Q: What is the target?

A: It is MraZ, a transcriptional regulator from Micropruina, though the sequence may cover only one domain. The binder is a helical minibinder of 79 residues.

Q: The sequences come first, target then binder.

Target: MFLGTHTPKLDDKGRFFLPAKFREELNGGLVITRQPERCLGIFTPVAYQAAADRMMSASSGLAKVRSQQRMFASGAESSAPDGQGRISVPEHLRRYAGLQREVVVIGALDHIEVWDAEAWATYAAAQEEAFAELDDEEYGAG

Starting binder: SAAERAEIREIAEELVYLARALGGEDDPEYARLIRETARARTRRGLRRQGRRFMRRLKGTPEFASFLRLFARVILPRLQ

Here is the predicted structure of the unmutated complex.
């Protein structure tokens, strides 16, 4: 289970230090893939397979779900942390997520998410505002 | 309706699961928020509990995890 927030830096070769508390679970290998919100997900191979199986079983007949399945699978890269505990992010995934030098690494229970730091700040502010607006709309509309 | 009440119970269970996974049950106030959430009967009540959890977790290492999972899993079902 992955919990907590870290703000490592991406080096010139697209590598960042994996937080120490996450390394033990990922030393056996990892899968990096795209997430819909223009961030990356990092999974153990077992967790990746479980997520893929859920997508396949839930709705193989729907075009939208087939598109999500393709996105989840087609860009996925198998890897492992190096001897110093760094993860290398392939260039095409760095472009997808708009990763710059500063990144945010977030534990999301069964996986880890990697965000560009500015993109995360924008996303988080937007979500807090959207949540506040829902209450205002329901409450104030009355 | 029975369908709407069942949906609200499912959302409450998801929010309780998320809150428990992020810890803090040995904090009496956090434990009370969990119990109140388990008994919520309206979407408005669940949104209020979400705000209370966010306030409690703000500034902690768990806040980003809560915000991300709440926005992705819980919030779309509260609309």
């Amino acid at each position: 289970m992955f919990l907590g927030t870290h703000t490592p830096k991406l080096d010139d070769k697209g590598r960042f230090f994996l937080p120490a508390k996450f390394r033990e679970e990922l030393n056996g290998g990892l899968v990096i893939t795209r997430q819909p919100e223009r961030c990356l997900g990092i999974f153990t191979p077992v967790a990746y397979q479980a997520a893929a199986d859920r997508m396949m079983s839930a709705s193989s007949g729907l075009a939208k779900v087939r598109s999500q399945q393709r996105m989840f699978a087609s860009g996925a890269e198998s890897s492992a942390p190096d001897g110093q505990g760094r993860i290398s992010v392939p260039e095409h995934l760095r472009r997808y997520a708009g990763l710059q030098r500063e990144v945010v690494v977030i534990g999301a229970l069964d996986h880890i998410e990697v965000w560009d730091a500015e993109a995360w700040a924008t996303y988080a502010a937007a979500q807090e505002e959207a949540f506040a607006e829902l209450d205002d709309e329901e409450y104030g509309a009355g | 309706s029975a369908a709407e009440r069942a949906e609200i119970r499912e959302i409450a269970e998801e929010l309780v699961y998320l809150a428990r996974a992020l810890g803090g049950e040995d904090d009496p106030e956090y434990a009370r928020l969990i119990r109140e959430t388990a008994r919520a009967r309206t979407r408005r009540g669940l949104r209020r509990q979400g705000r209370r959890f966010m306030r409690r977790l703000k500034g902690t290492p768990e806040f980003a995890s809560f915000l991300r999972l709440f926005a992705r899993v819980i919030l779309p079902r509260l609309q």

Where is the site?

A: It spans a helical stretch of the target from Trp120 to Leu134, strand residues such as Ile106, Glu113 and Trp115, and loops that include Thr5, Glu37 and Leu109. It mixes hydrophobic surface with acidic side chains, and the binder meets it mainly through helices 3 and 4. All structures and binding effects here are computed predictions, not measurements.

Q: In the first trial, is R47Y/L67S predicted to compromise binding relative to the starting design?

A: Yes, it compromises it, so the start remains the baseline. The binder's Arg47 originally rests against the target's Leu134, and its Leu67 against Trp120 and Ala124. The variant has no reliable pose. Losing leucine's hydrophobic bulk may matter, but the two edits cannot be separated.

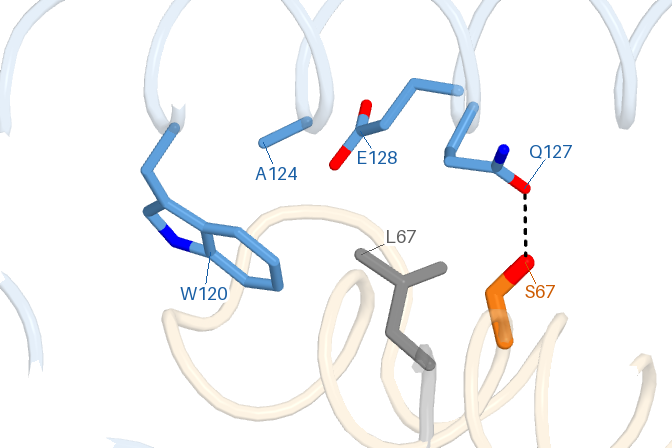
L67S near Trp120 and Ala124, with the old side chain gray, the new one orange and the target's residues blue. Only one of the repeated predictions is pictured each time, with dashes for its possible hydrogen bonds; only those that persist from model to model count as bonds in the text.

Q: Would L22V/A71S strengthen the binder's modeled grip on the target?

A: Yes, it strengthens predicted binding, and both edits enter the baseline. In helix 1, Val22 settles against the target's Leu3, which Leu22 only grazed. In helix 4, Ser71 keeps alanine's contact with the target's Gln127 and adds a hydrogen bond through its hydroxyl. Elsewhere, the binder's Tyr17 reaches Leu109 and its Ser65 bonds to the backbone of Gly4. Either edit could be responsible.

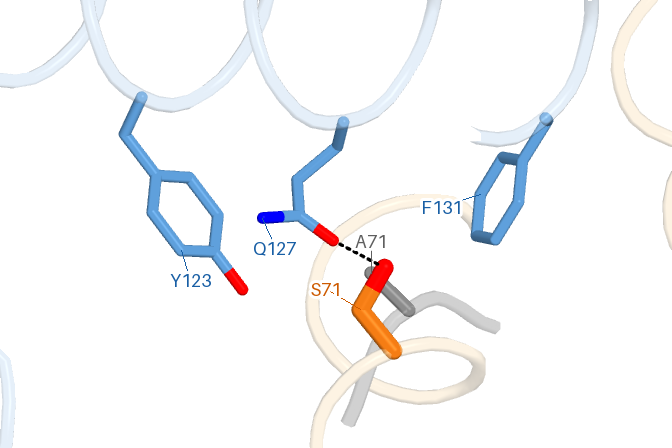
A71S with the target's Tyr123, Gln127 and Phe131.

Q: Say whether M54F raises predicted binding.

A: It does, and it is carried forward. Both side chains, on helix 3, lie against the target's Phe131, but a rigid aromatic ring probably fits that neighbor better than flexible methionine. The binder's Arg47 also gains contact with Phe131, while its Arg51 loses a salt bridge to Glu138.

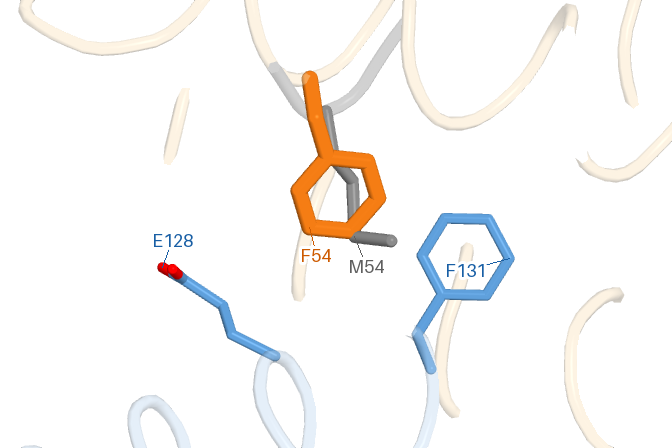
M54F with the target's Glu128 and Phe131.

Q: Does L33M compromise predicted binding relative to the baseline?

A: No, it roughly matches it, and the baseline keeps leucine. Neither side chain at this helix 2 position has a lasting contact with the target, so a like-for-like hydrophobic swap probably has little to change.

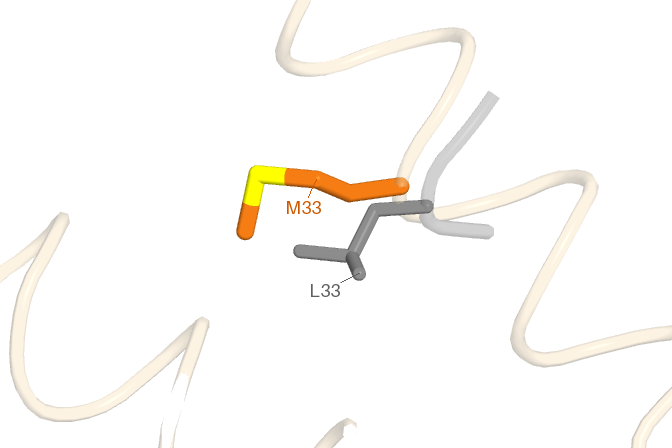
L33M, with no target residue close enough to draw.

Q: Would A64Y/S65N be expected to strengthen the grip?

A: No, it greatly weakens the predicted grip and is dropped. Near the start of helix 4, Ala64 nestles among the target's Thr5, Ile106 and Trp120, whereas Tyr64 retains only Trp120. Ser65 hydrogen-bonds to the backbone of the target's Gly4 and Gly107, while Asn65 holds only Gly107. This corner appears too tight for the larger pair.

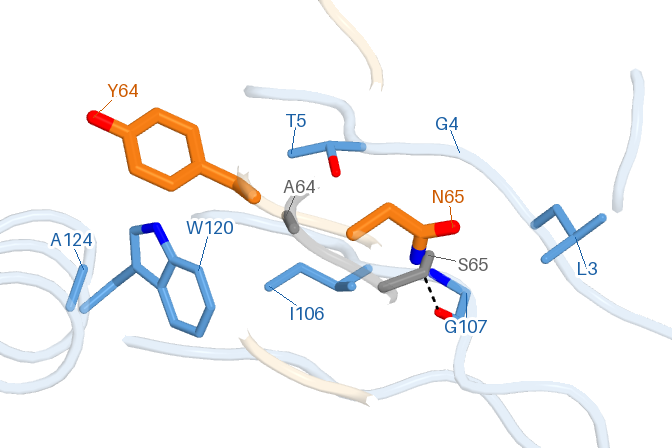
A64Y/S65N with the target's Gly4, Thr5, Ile106, Gly107 and Trp120.

Q: Say whether R47Y/R51N/S71Y raises computed binding.

A: It doesn't; it lowers it, and the baseline stands. On helix 3, Tyr47 still covers the target's Phe131 and Leu134 but gives up arginine's salt bridge to Glu138. Asn51 reduces a salt bridge with Asp135 to a hydrogen bond, and Tyr71 only brushes Gln127, where serine sat snugly. Removing positive charge beside an acidic patch may hurt, although the binder's Arg55 picks up Asp135 and no edit is isolated.

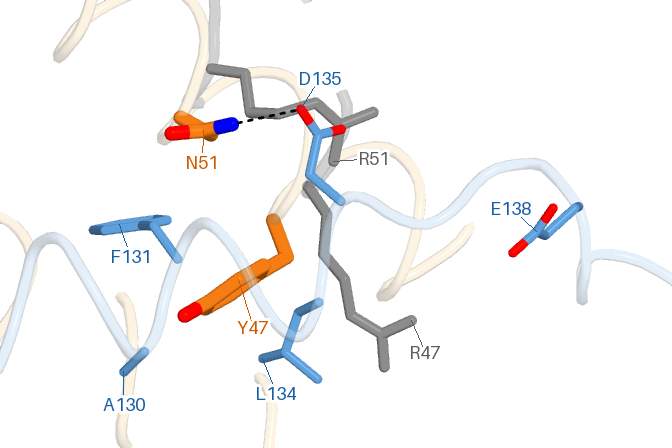
R47Y/R51N with the target's Phe131, Leu134, Asp135 and Glu138.

Q: Is G50I/A64P/L69V predicted to compromise binding?

A: No, it's an improvement, and all three edits join the baseline. Gly50 in helix 3 hardly reaches the target's Phe131, while Ile50 supplies a hydrophobic side chain against the ring. Pro64 keeps alanine's contacts with Thr5, Ile106 and Trp120, and proline is often comfortable in a helix's first turn. Val69, like leucine, lies against the target's Ala108 and Leu109. The binder's Gln79 gains Leu134, and its Leu67 leaves Trp120. The added cover on Phe131 is a plausible cause, but the credit belongs to the set.

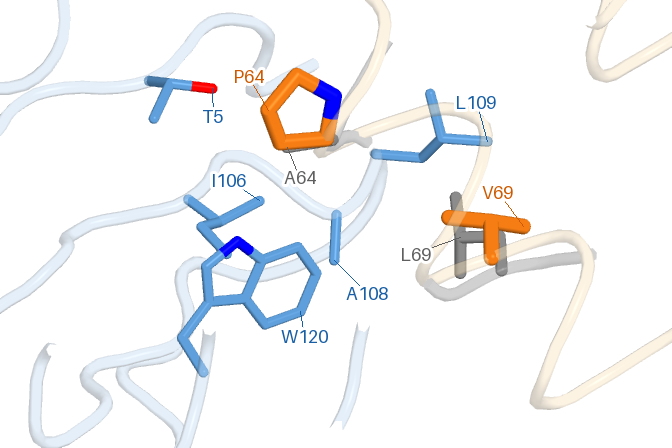
A64P/L69V with the target's Thr5, Ile106, Ala108, Leu109 and Trp120.

Q: Would P64L/S65Q strengthen the modeled grip?

A: No, it weakens it sharply, and neither edit is kept. Leu64 loses proline's contact with the target's Ile106. Gln65 preserves serine's backbone hydrogen bonds, adds one to Phe2 and touches Leu3 and Gly107. Extra contacts therefore do not guarantee a better design; enlarging both residues may again crowd this corner.

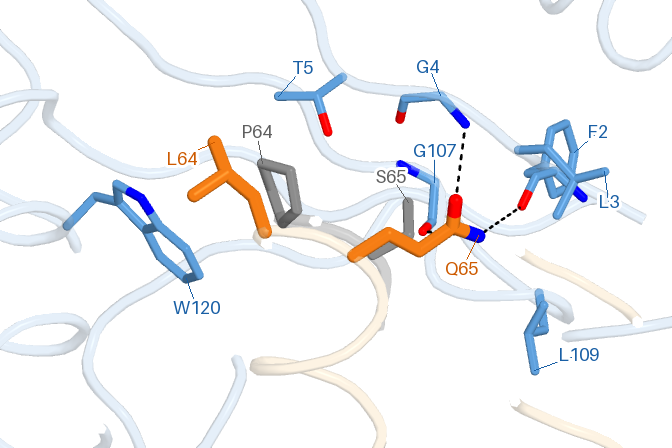
P64L/S65Q with the target's Phe2, Leu3, Gly4, Thr5, Gly107 and Trp120.

Q: Say whether L18D/L67E/L75H raises predicted binding.

A: It doesn't; it lowers it severely, so the leucines stay. In the baseline, Leu18 skims the target's Leu109, Leu67 lies against Ala124 and Glu128, and Leu75 meets Phe131. The variant cannot be placed with confidence. Swapping these hydrophobic residues for charged or polar ones could disturb the interface, the binder's own fold or both.

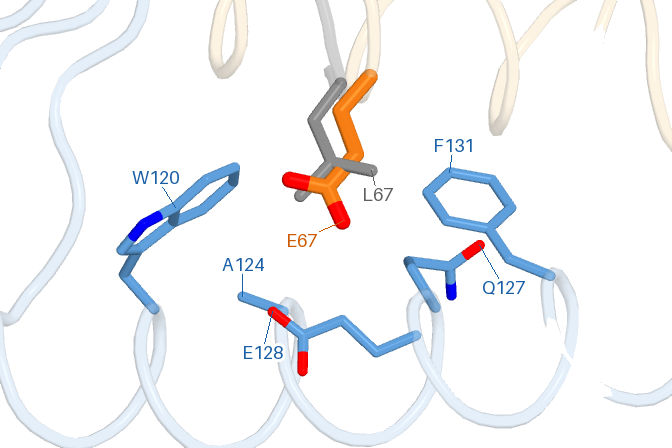
L67E with the target's Trp120, Ala124, Gln127, Glu128 and Phe131.

Q: Does R44E/I50K compromise computed binding relative to the baseline?

A: Yes, heavily, and it is set aside. Arg44 in helix 3 forms a salt bridge with the target's Glu138, whereas Glu44 offers a like charge and scarcely makes contact. Lys50 still touches Phe131, bonds to its backbone and pairs with Asp135, but the binder's Arg47 and Arg51 both leave Phe131. The new polar contacts seem a poor trade for the lost salt bridge and hydrophobic cover.

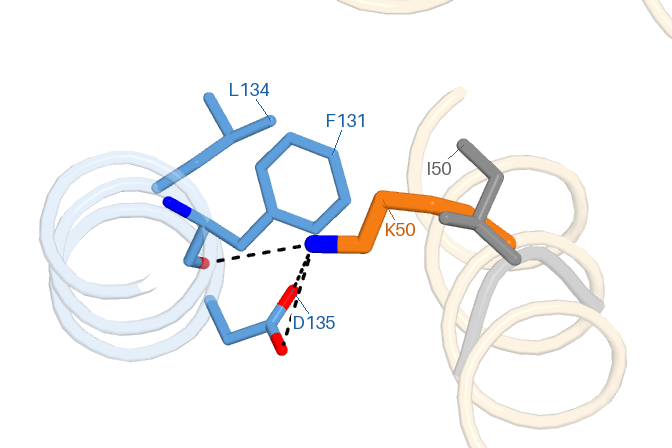
I50K with the target's Phe131, Leu134 and Asp135.

Q: Would S65W/R68V/Q79W be expected to strengthen the grip?

A: No, the predicted grip is far weaker, and the baseline is unchanged. The variant has no dependable pose, so only the old contacts offer clues. Arg68 in helix 4 forms salt bridges with the target's Glu37 and Glu113, hydrogen-bonds to Tyr123 and lies against Trp115 and Trp120. Valine has neither that reach nor that charge. Tryptophan may also overfill Ser65's place beside the target's backbone, while the effect of replacing the terminal Gln79, next to Leu134, is unclear.

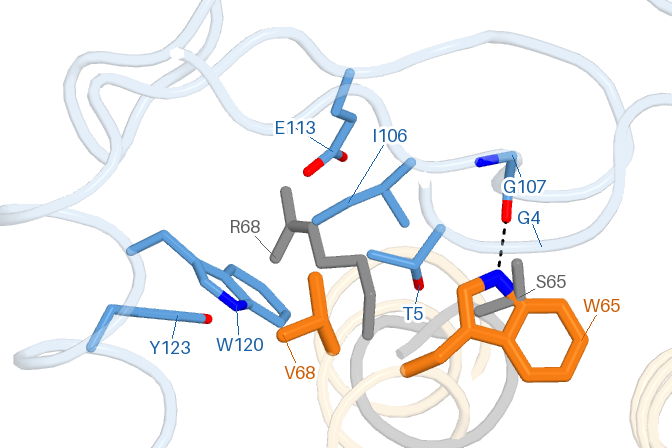
S65W/R68V with the target's Gly4, Gly107, Glu113, Trp120 and Tyr123.

Q: Say whether L18F raises modeled binding.

A: It doesn't; it lowers it, and Leu18 stays. Phe18 in helix 1 reaches the target's Leu3 and Leu109, where leucine only skimmed Leu109. However, the binder's Arg47 loses Phe131, Leu67 loses Glu128 and Val69 loses Ala108, while other contacts form. The ring may nudge the helices, but the contacts give no clear explanation.

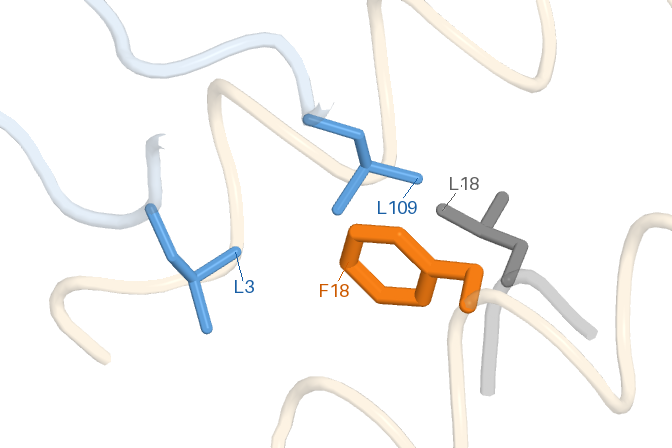
L18F with the target's Leu3 and Leu109.

Q: Is A21K predicted to compromise binding?

A: No, it comes out about level, and the baseline keeps alanine. Lys21 in helix 1 retains contact with the target's Met1 and adds Leu109. The position seems to have room for a long side chain, but the charge finds no partner.

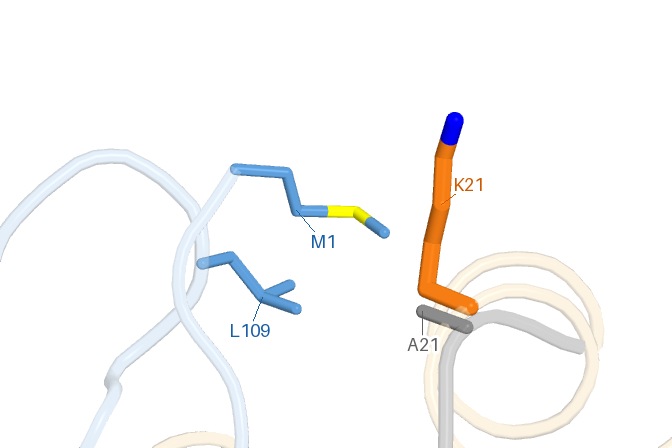
A21K with the target's Met1 and Leu109.

Q: Would L67K/R68Y strengthen the computed grip?

A: No, it weakens it, and both edits are discarded. Lys67 forms a salt bridge with the target's Glu128 and touches Phe131, but gives up Ala124. Tyr68 hydrogen-bonds to Glu113 and Trp115, yet cannot replace arginine's salt bridges to Glu37 and Glu113. The binder also shifts, and its Arg47 and Ile50 come away from Phe131. The original pair probably seats helix 4 better.

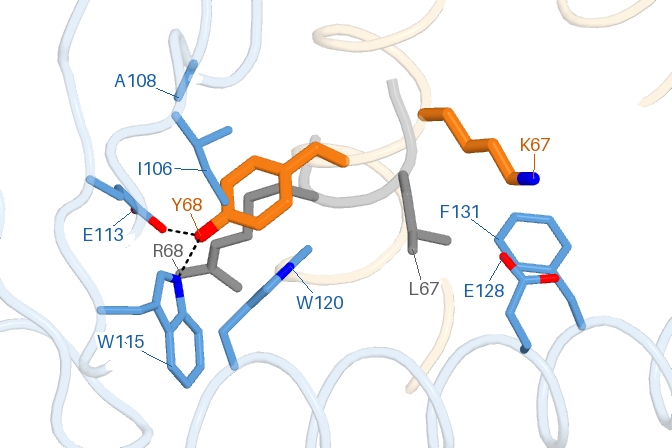
L67K/R68Y with the target's Glu113, Trp115, Trp120, Glu128 and Phe131.

Q: Say whether E62L raises predicted binding.

A: It does, and Leu62 joins the baseline. At the start of helix 4, Glu62 has no lasting target contact, and leucine only lightly touches the target's Leu3 and Gly4. Next door, the binder's Pro61 gains a backbone-to-backbone hydrogen bond with Thr5, and farther off its Arg44 lies closer against Glu138. The benefit may be indirect, through better seating of the loop or the removal of a negative charge near an acidic site.

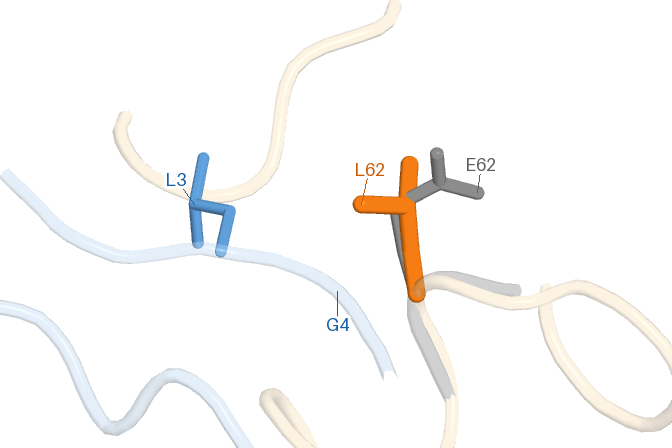
E62L with the target's Leu3 and Gly4.

Q: Does L67E alone compromise modeled binding relative to the baseline?

A: Yes, by a wide margin, so leucine remains. Glu67 abandons the target's Ala124 and Glu128 for hydrogen bonds with Tyr123 and Gln127. The binder also loses Phe63's contact with Glu128, Arg47's with Phe131 and Pro61's backbone-to-backbone bond with Thr5. Repulsion from Glu128 may contribute, but serine and lysine also appear here in poorer designs, albeit with other edits, which suggests a need for a hydrophobic side chain.

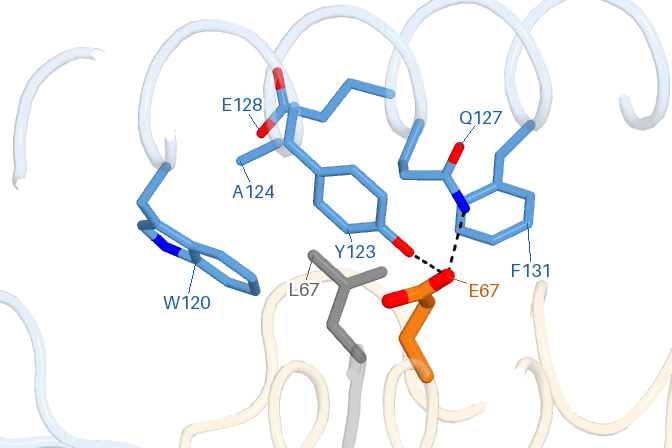
L67E with the target's Tyr123, Ala124, Gln127 and Glu128.

Q: Would P64V be expected to strengthen the grip?

A: No, it weakens the predicted grip and is not kept. Val64 touches the same target residues as proline: Thr5, Ile106 and Trp120. However, the binder's Pro61 loses its hydrogen bonds to Thr5, and its Arg68 lies less closely against Glu37. Proline's compact ring probably shapes the start of helix 4 in a way that branched valine does not.

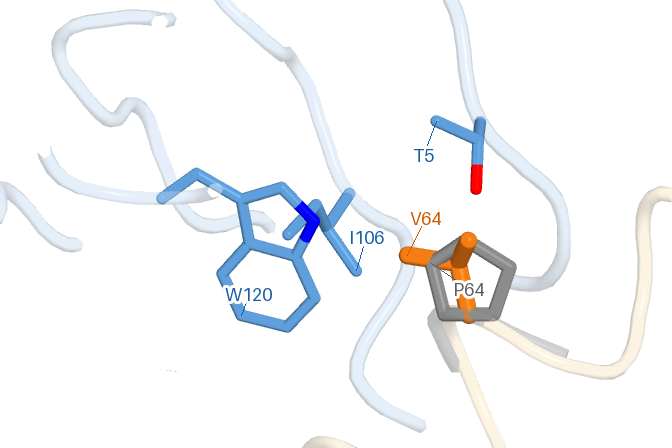
P64V with the target's Thr5, Ile106 and Trp120.

Q: Which design is best overall?

A: It is the baseline carrying L22V/G50I/M54F/E62L/A64P/L69V/A71S. It is predicted to bind far better than the start, with a confidently modeled interface.

Final binder: SAAERAEIREIAEELVYLARAVGGEDDPEYARLIRETARARTRRGLRRQIRRFFRRLKGTPLFPSFLRVFSRVILPRLQ

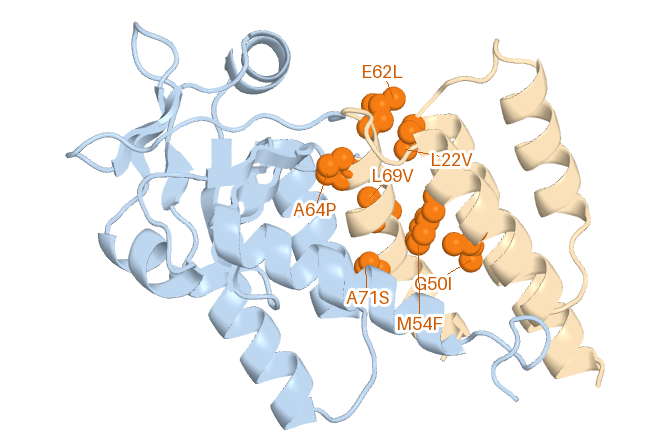
The whole final complex, with the target pale blue, the binder pale orange and the side chains that differ from the start as orange spheres.

Q: What does this target want from a binder?

A: The predictions favor hydrophobic cover around the target's Phe131, supplied by the binder's Ile50, Phe54, Phe70 and Leu75, with Leu67 against Ala124. They favor positive charge facing the acidic residues: the binder's Arg68 at Glu37 and Glu113, Lys58 at Glu128, Arg51 at Asp135 and Arg44 at Glu138.

Along helix 4, they favor Leu62 over glutamate, compact Pro64 against the target's Thr5, Ile106 and Trp120, and small Ser65 bonding to the backbone of Gly4 and Gly107. Val69 beside the target's Leu109 and Ser71 beside Gln127 also fit, though neither is tested alone.

The clearest things to avoid in the binder are glutamate at 67, valine at 64 and phenylalanine at 18. Evidence from combined edits also argues against enlarging 64 and 65 together, placing a charge at 50 or giving up the interface arginines.